User: A tryptophan sits beside a proline on a loop of the site I'm studying, on a Cellulomonas polyketide cyclase.

Target: MPTPPEYHLVTRWSLPAGPDRVWQVLADPELSWPRWWPGLTSPWSAEDCALFVLRPVRYGYALRFGLVVTEREPPRRARLAVSGDLVGTGLVSIDPAPGGSTLELDWRVRTTRPWMRRTGPVLAPVFRRAHAHAMRSGCVGLRGYLERVGAP

Starting minibinder: QKELKILEEKLKELQEFMPSNIEMYEALKKEKEESDDDDESEELEKQLKIALKFYRATVKGYSKTLKKYKKLKKQQ

Structure prediction before any mutation:
Amino acid sequence: MPTPPEYHLVTRWSLPAGPDRVWQVLADPELSWPRWWPGLTSPWSAEDCALFVLRPVRYGYALRFGLVVTEREPPRRARLAVSGDLVGTGLVSIDPAPGGSTLELDWRVRTTRPWMRRTGPVLAPVFRRAHAHAMRSGCVGLRGYLERVGAP
Amino acid sequence: QKELKILEEKLKELQEFMPSNIEMYEALKKEKEESDDDDESEELEKQLKIALKFYRATVKGYSKTLKKYKKLKKQQ
């Protein structure tokens, strides 16, 4: 049996708010992510986990997965477990930077869907591009949301 | 009303998680059965436990969302 492709995906977002405010928005129990992240919905969330559906715009497929916070160090660090169509871990860090903060997402995941596993050796570059597009959309969305939440 | 439609969409999405959870669980179980490395096998066991947690979260989410939907629909 061939081993499914493993993906190591690192993304950095430059955000116009400090780590405390970014953490407050991302860790809000009322889960704001679908309101600012295009292509992302969530049918259910609870204190320690949330279920997500990500539909990368232009790519014609959906990923259904959950995120669980397995370690927390507010407002700077979190470790996430990923399960569902993706399995693996994510490391989140939020560091102060000029003008606000830098958020880093370090994902180490593999796919569990049979069609993605079968096509992974050929389509890995497409999946990486879809991920990059989704992350850019998330960054733009969060930047705009942080500006709106700050207004009365 | 719009709130009922939102709940209907959430129920449909939660139902769609069930096949994905099953496929994921079977894939992980097969990987663990084929592993000869103790460290890899231990990590796969941790991943299987998290997979079960997500399955249970999906079932719980569906049940609570359905309850909310039924309550709101009775108010119509």
């Amino acid at each position: 049996m061939p081993t499914p492709p493993e993906y190591h995906l690192v993304t950095r977002w430059s955000l116009p708010a400090g780590p405390d405010r970014v953490w407050q928005v991302l860790a809000d129990p009322e889960l704001s992510w679908p309101r600012w992240w295009p292509g992302l919905t969530s049918p259910w969330s609870a204190e320690d986990c949330a279920l997500f559906v990500l539909r990368p715009v232009r790519y014609g497929y959906a990923l259904r997965f959950g995120l669980v916070v397995t370690e927390r160090e507010p407002p700077r660090r979190a470790r996430l477990a990923v399960s569902g169509d993706l399995v693996g871990t994510g490391l989140v860090s939020i560091d102060p930077a000029p003008g606000g903060s830098t958020l880093e997402l370090d994902w180490r995941v593999r796919t569990t869907r049979p069609w993605m596993r079968r096509t992974g050796p050929v389509l890995a570059p497409v999946f990486r591009r879809a991920h990059a597009h989704a992350m850019r959309s998330g960054c733009v969305g969060l930047r705009g949301y942080l500006e709106r939440v700050g207004a009365p | 009303q719009k709130e009922l439609k939102i709940l209907e969409e959430k129920l449909k999405e939660l139902q769609e998680f069930m096949p994905s959870n099953i496929e994921m669980y079977e894939a992980l179980k097969k990987e663990k059965e084929e592993s000869d490395d103790d460290d890899e096998s231990e990590e796969l066991e941790k991943q299987l436990k998290i997979a079960l947690k997500f399955y249970r979260a999906t079932v719980k989410g569906y049940s609570k969302t359905l309850k909310k939907y039924k309550k709101l629909k009775k108010q119509q």

Model: The structures and binding effects here, however believable, are computed rather than measured. Mutated residues are the binder's, and their contact partners the target's. Each mutant is compared with the parent sequence, the best so far.

User: Thr65, on binder helix 2, grazes the target's Trp44. What happens to binding with Thr65 to Val?

Model: It is predicted to stay level. The similarly sized valine also just grazes Trp44.

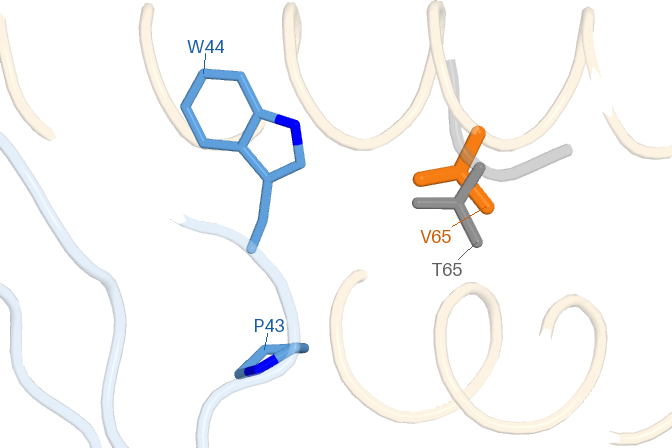
Thr65 to Val near Pro43 and Trp44, with the old side chain gray, the new orange and target residues blue. The close-ups each come from a single predicted structure, whose polar contacts are dashed; a bond that most other predictions lack is treated as absent in the text.

User: Leu14, on helix 1, rests against Pro43. Up, down or flat after Leu14 to Phe?

Model: Far down, in the prediction. No reliable binding arrangement emerges, perhaps because the ring crowds this loop.

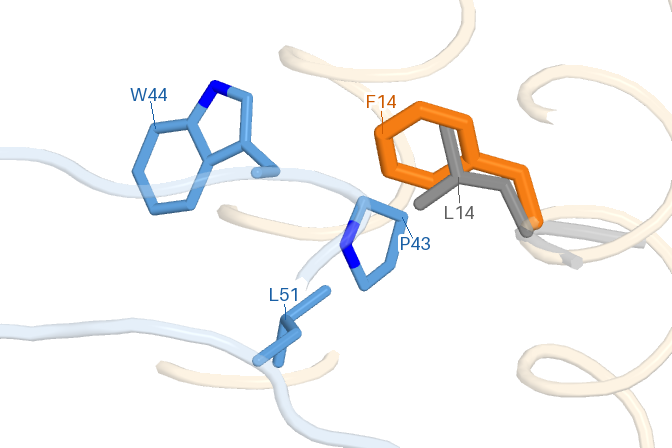
Leu14 to Phe near Pro43, Trp44 and Leu51.

User: Phe54 lies against Leu51, Gly66 and Ser83. Does Phe54 to Leu strengthen binding?

Model: Yes, stronger binding is predicted, and this becomes the parent sequence. Leucine trades Leu51 for Val68 and may fit these strands more comfortably than a rigid ring.

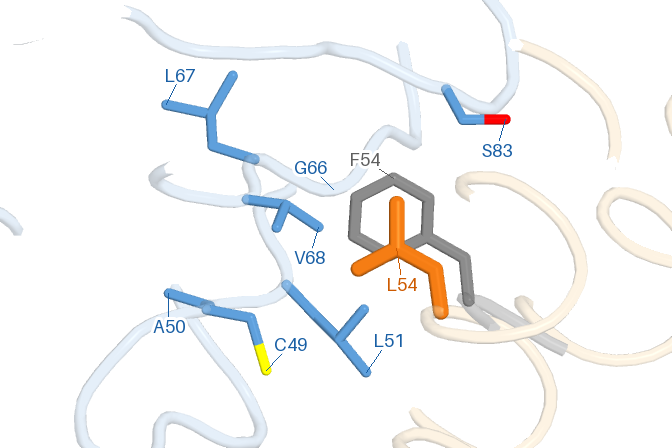
Phe54 to Leu among Leu51, Gly66, Val68 and Ser83.

User: Lys10 brushes Pro43, Leu44 brushes Arg110, and Phe17 covers Pro43, Leu51, Phe52, Val53, Arg64 and Phe65. Do Lys10 to Glu, Phe17 to Lys and Leu44 to Trp help?

Model: No, predicted binding is much worse, with no dependable placement. Putting a charge in Phe17's largely hydrophobic patch is a plausible cause, though not isolated.

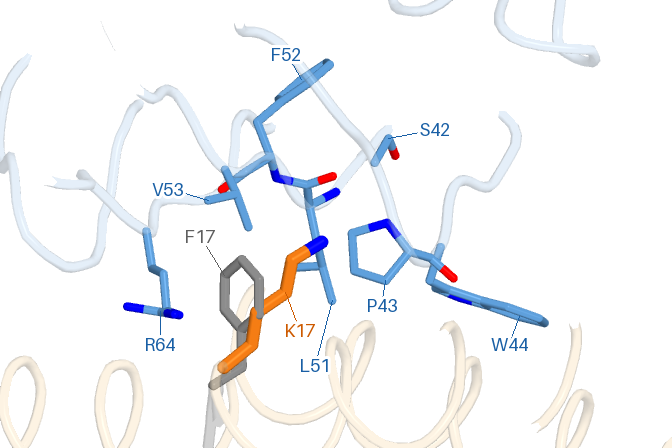
Phe17 to Lys, overlaid on the earlier pose near Pro43, Leu51 and Phe52.

User: Ser20 skims Asp85, Leu28 skims Arg110, and Thr58 contacts Leu51. Could Ser20 to Lys, Leu28 to Asp and Thr58 to Val cost some grip?

Model: Yes, the modelled grip loosens. Lys20 pairs with Asp85 but nears positive Arg113, Asp28 has no steady partner, and Val58 keeps Leu51. Repulsion and lost salt bridges to Arg64 and Arg110 may outweigh the new pair.

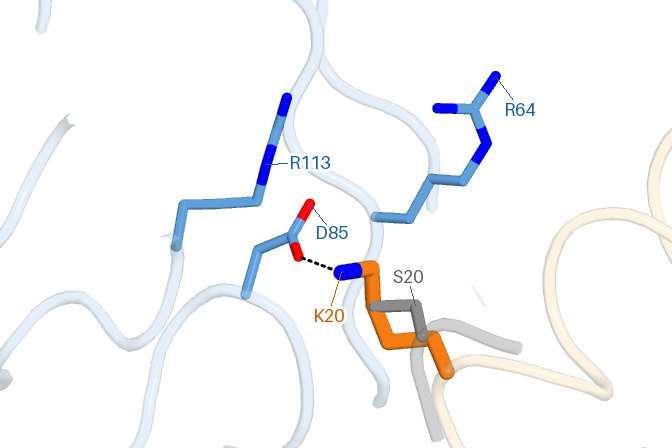
Ser20 to Lys near Arg64, Asp85 and Arg113.

User: Gln15 has no steady partner, while Ile50 touches Val68 and Ala81. What follows from Gln15 to Glu with Ile50 to Thr?

Model: Predicted binding holds level. Glu15 remains unengaged, and threonine, branched like isoleucine, keeps both contacts.

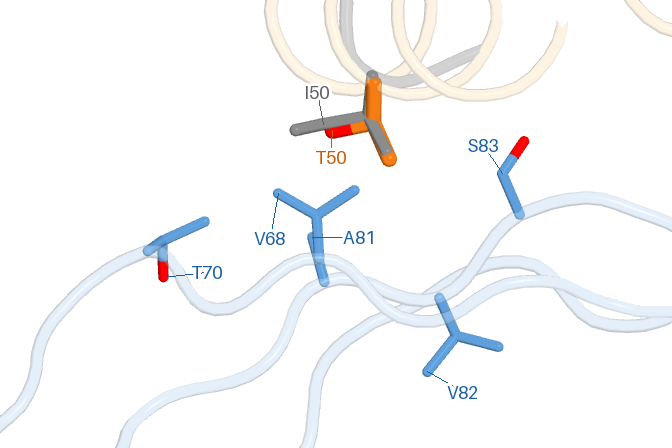
Ile50 to Thr near Val68 and Ala81.

User: Glu13 leans on Pro43, and Glu31 pairs with Arg110. Up, down or flat after Glu13 to Leu and Glu31 to Asn?

Model: Flat, as modelled. Leu13 adds Val53, possibly offsetting the salt bridge that Asn31 gives up.

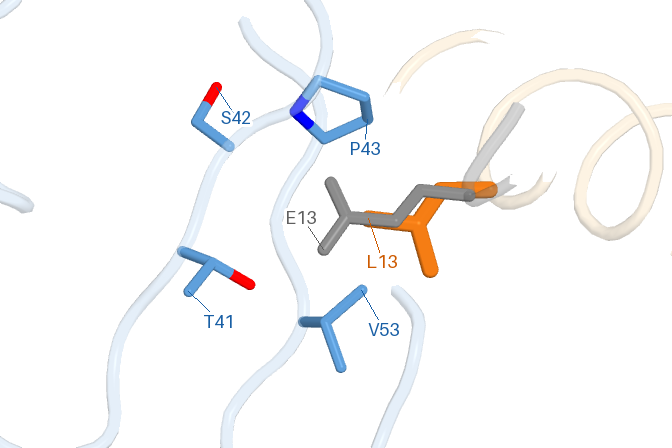
Glu13 to Leu near Pro43 and Val53.

User: Does Ile50 to Thr alone, against Val68 and Ala81, bring stronger binding?

Model: No, predicted binding matches the parent sequence. Both contacts persist, so this spot appears to tolerate a smaller, more polar residue.

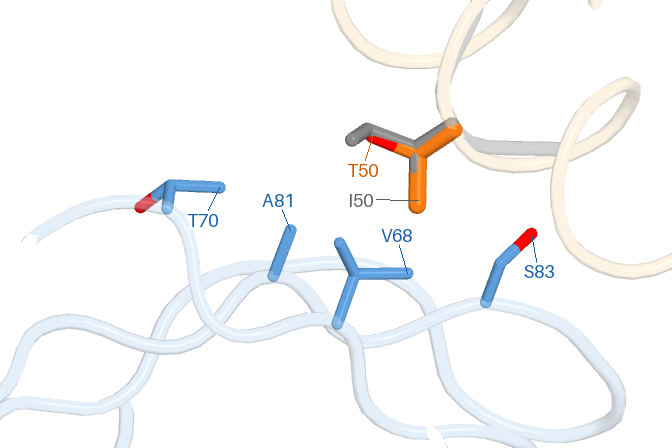
Ile50 to Thr beside Val68, Thr70 and Ala81.

User: Leu14 touches Pro43, and Glu16 forms a salt bridge with Arg64. Do Leu14 to Ile and Glu16 to Asp improve binding?

Model: No, it is predicted to worsen. Ile14 adds Trp44, while the shorter Asp16 touches Arg64 without the salt bridge. Either the altered branching or the lost pairing could matter.

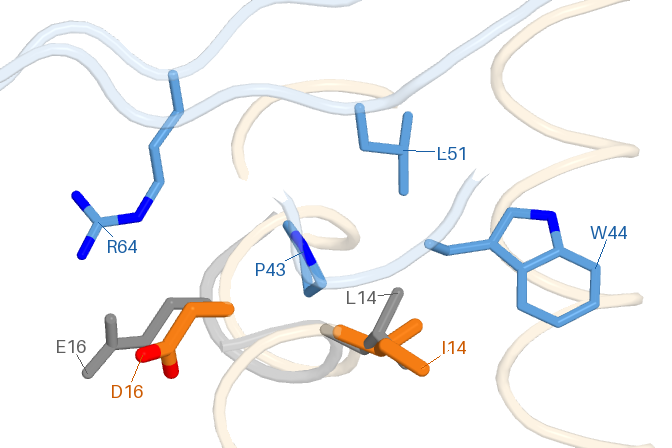
Leu14 to Ile and Glu16 to Asp near Pro43, Trp44 and Arg64.

User: Asn21 has no lasting contact, and Thr58 sits against Leu51. Could Asn21 to Gln with Thr58 to Ala cost some grip?

Model: No, the predicted grip tightens, and both join the parent sequence. The longer Gln21 hydrogen-bonds to Ser83. Ala58 eases off Leu51, which the binder's Leu54 now reaches. Either change could be responsible.

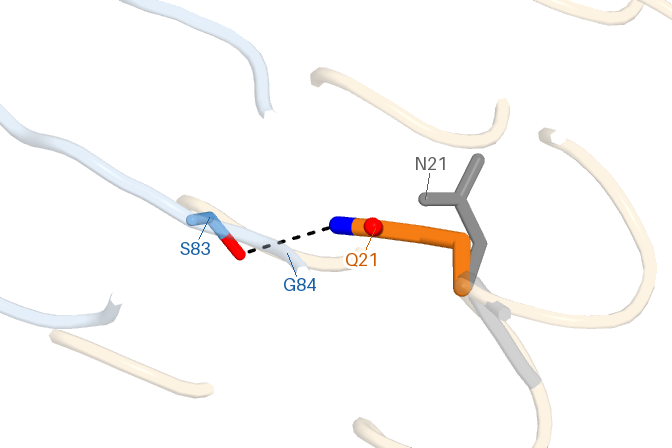
Asn21 to Gln near Ser83 and Gly84.

User: Lys10 now rests on Pro43. What happens with Lys10 to Asn?

Model: Binding is expected to stay level. Asparagine keeps that contact, suggesting the positive charge is dispensable.

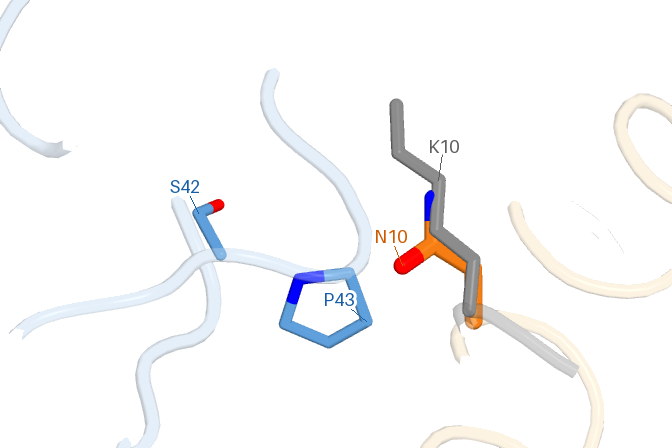
Lys10 to Asn beside Ser42 and Pro43.

User: Glu16 pairs with Arg64, Phe17 touches Leu51, Arg64 and Phe65, and Gln47 touches Val87 and hydrogen-bonds to Arg110. Up, down or flat after Glu16 to Ile, Phe17 to Met and Gln47 to Asp?

Model: Flat, by prediction. Ile16 still touches Arg64, Met17 keeps the ring's partners, and Asp47 disengages. The binder's Glu13 gains salt bridges to Arg55 and Arg64, perhaps compensating.

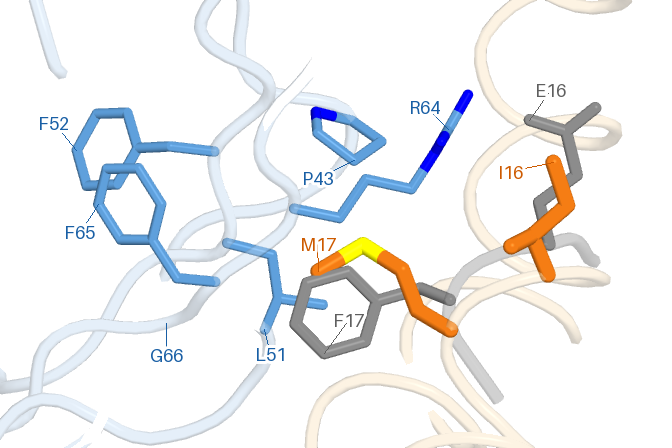
Phe17 to Met and Glu16 to Ile near Leu51, Arg64 and Phe65.

User: With Lys10 on Pro43 and Phe17 on Leu51, Arg64 and Phe65, does Lys10 to Asn plus Phe17 to Met strengthen binding?

Model: No, predicted binding weakens. Asn10 keeps Pro43, while Met17 exchanges Phe65 for Pro43 and Phe52. Asn10 alone is neutral, which points to methionine, although the previous mutant tolerates it.

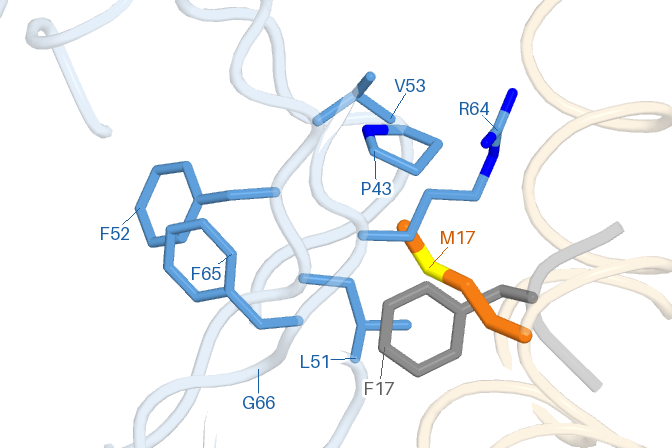
Phe17 to Met among Pro43, Leu51, Phe52 and Phe65.

User: Lys10 meets Pro43, Gly61 grazes Trp44, and Lys64 lies against Trp44. Do Lys10 to Asp, Gly61 to Val and Lys64 to Tyr help?

Model: No, modelled binding is far worse. Asp10 keeps Pro43 and Val61 presses on Trp44, but Tyr64 loses contact and the binder's Glu13 and Leu14 leave Pro43. Added bulk may push helix 1 off the loop.

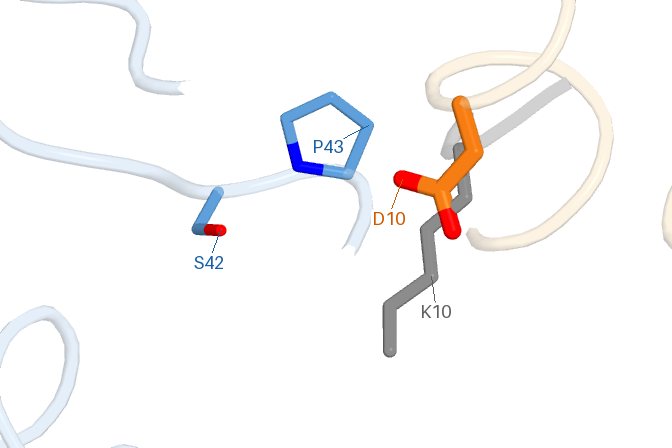
Lys10 to Asp beside Ser42 and Pro43.

User: Lys10 touches Pro43, Ser20 skims Asp85, and Ala27 has no steady partner. Could Lys10 to Asn, Ser20 to Gln and Ala27 to Met cost some grip?

Model: No, the predicted grip tightens, and all three enter the parent sequence. Asn10 keeps Pro43. Gln20 touches Gly84 and hydrogen-bonds to Asp85 and the Arg64 backbone, while Met27 reaches Thr112. With Asn10 neutral alone, the longer reach at 20 or 27 likely helps.

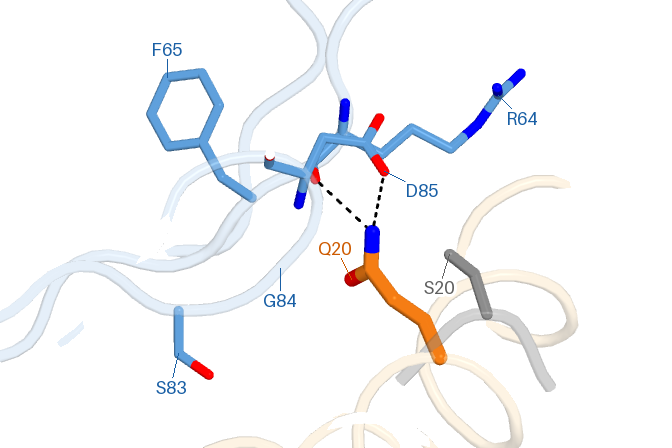
Ser20 to Gln near Arg64, Gly84 and Asp85.

User: Asn10 touches Pro43, and Glu13 touches Pro43 and Val53 while pairing with Arg64. What happens with Asn10 to Ile and Glu13 to Phe?

Model: Predicted binding deteriorates. Ile10 keeps Pro43, and Phe13 adds Phe65 but cannot form the salt bridge. The binder shifts and its Phe17 loses Pro43 and Phe52, suggesting the rings compete for space.

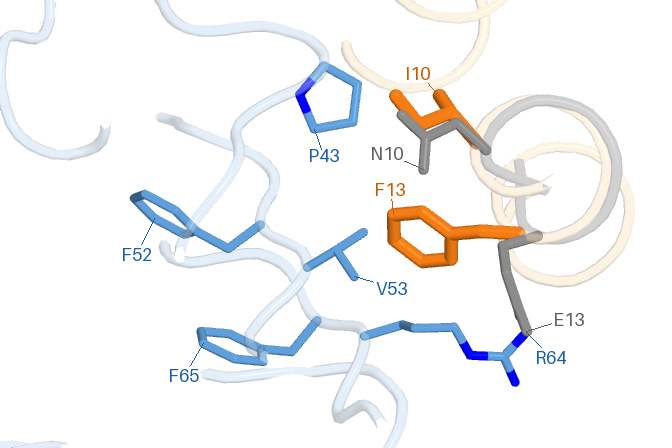
Glu13 to Phe and Asn10 to Ile near Pro43, Val53 and Phe65, with the old binder overlaid on the new pose.

User: Glu16 now only brushes Arg64, while Leu54 contacts Leu51, Gly66, Val68 and Ser83. Up, down or flat after Glu16 to Asp and Leu54 to Ser?

Model: Down, as computed. Asp16 gains a salt bridge to Arg64, but Ser54 hardly reaches the strands. Lost hydrophobic packing probably outweighs that gain.

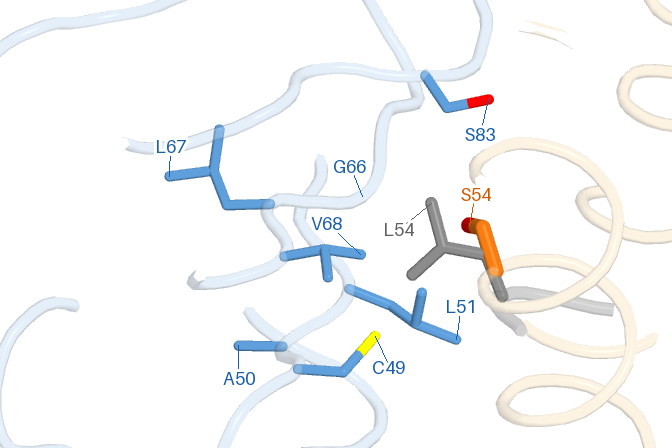
Leu54 to Ser among Leu51, Gly66, Val68 and Ser83.

User: Glu13 contacts Pro43, Val53 and Arg64, and Ala51 grazes Ser83. Does Glu13 to Tyr with Ala51 to Leu strengthen binding?

Model: No, predicted binding weakens sharply. Leu51 of the binder still only grazes Ser83. Tyr13 hydrogen-bonds to the Phe52 and Phe65 backbones, but the binder's Phe17 loses Pro43, Phe52 and Val53. Again, a ring at 13 seems to displace it, though the mutations are not separated.

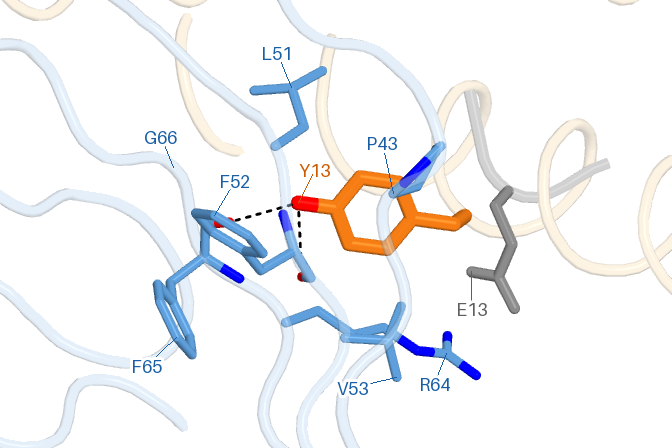
Glu13 to Tyr near Pro43, Phe52, Val53 and Phe65.

User: Which design is best overall, and what does this target want?

Model: The best carries Lys10 to Asn, Ser20 to Gln, Asn21 to Gln, Ala27 to Met, Phe54 to Leu and Thr58 to Ala, and is predicted to bind far better than the start.

Final sequence: QKELKILEENLKELQEFMPQQIEMYEMLKKEKEESDDDDESEELEKQLKIALKLYRAAVKGYSKTLKKYKKLKKQQ

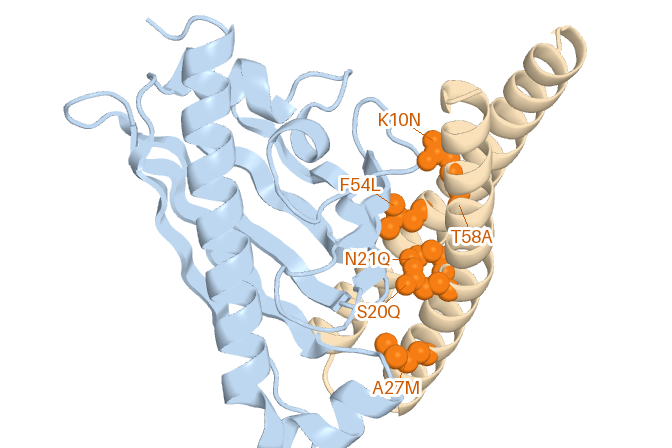
The final complex, with the target pale blue, the binder pale orange and changed side chains as orange spheres.

The predictions favor a hydrophobic center on the binder: Phe17 over the target's Leu51, Phe52 and Phe65, Leu14 against Pro43, and the medium-sized Leu54 over Gly66 and Val68. Around it, they favor long, neutral hydrogen-bonding side chains at 20 and 21, reaching Asp85 and Ser83. Met27 against Thr112 and a small residue at 58 accompany gains, though neither is tested alone.

Binder positions 10, 50 and 65 accept the changes tried singly, and individual salt bridges seem replaceable. The predictions disfavor phenylalanine at 14 and, on evidence from combined mutations, rings at 13, lysine at 17 or 20, serine at 54, and extra bulk beside the target's Trp44.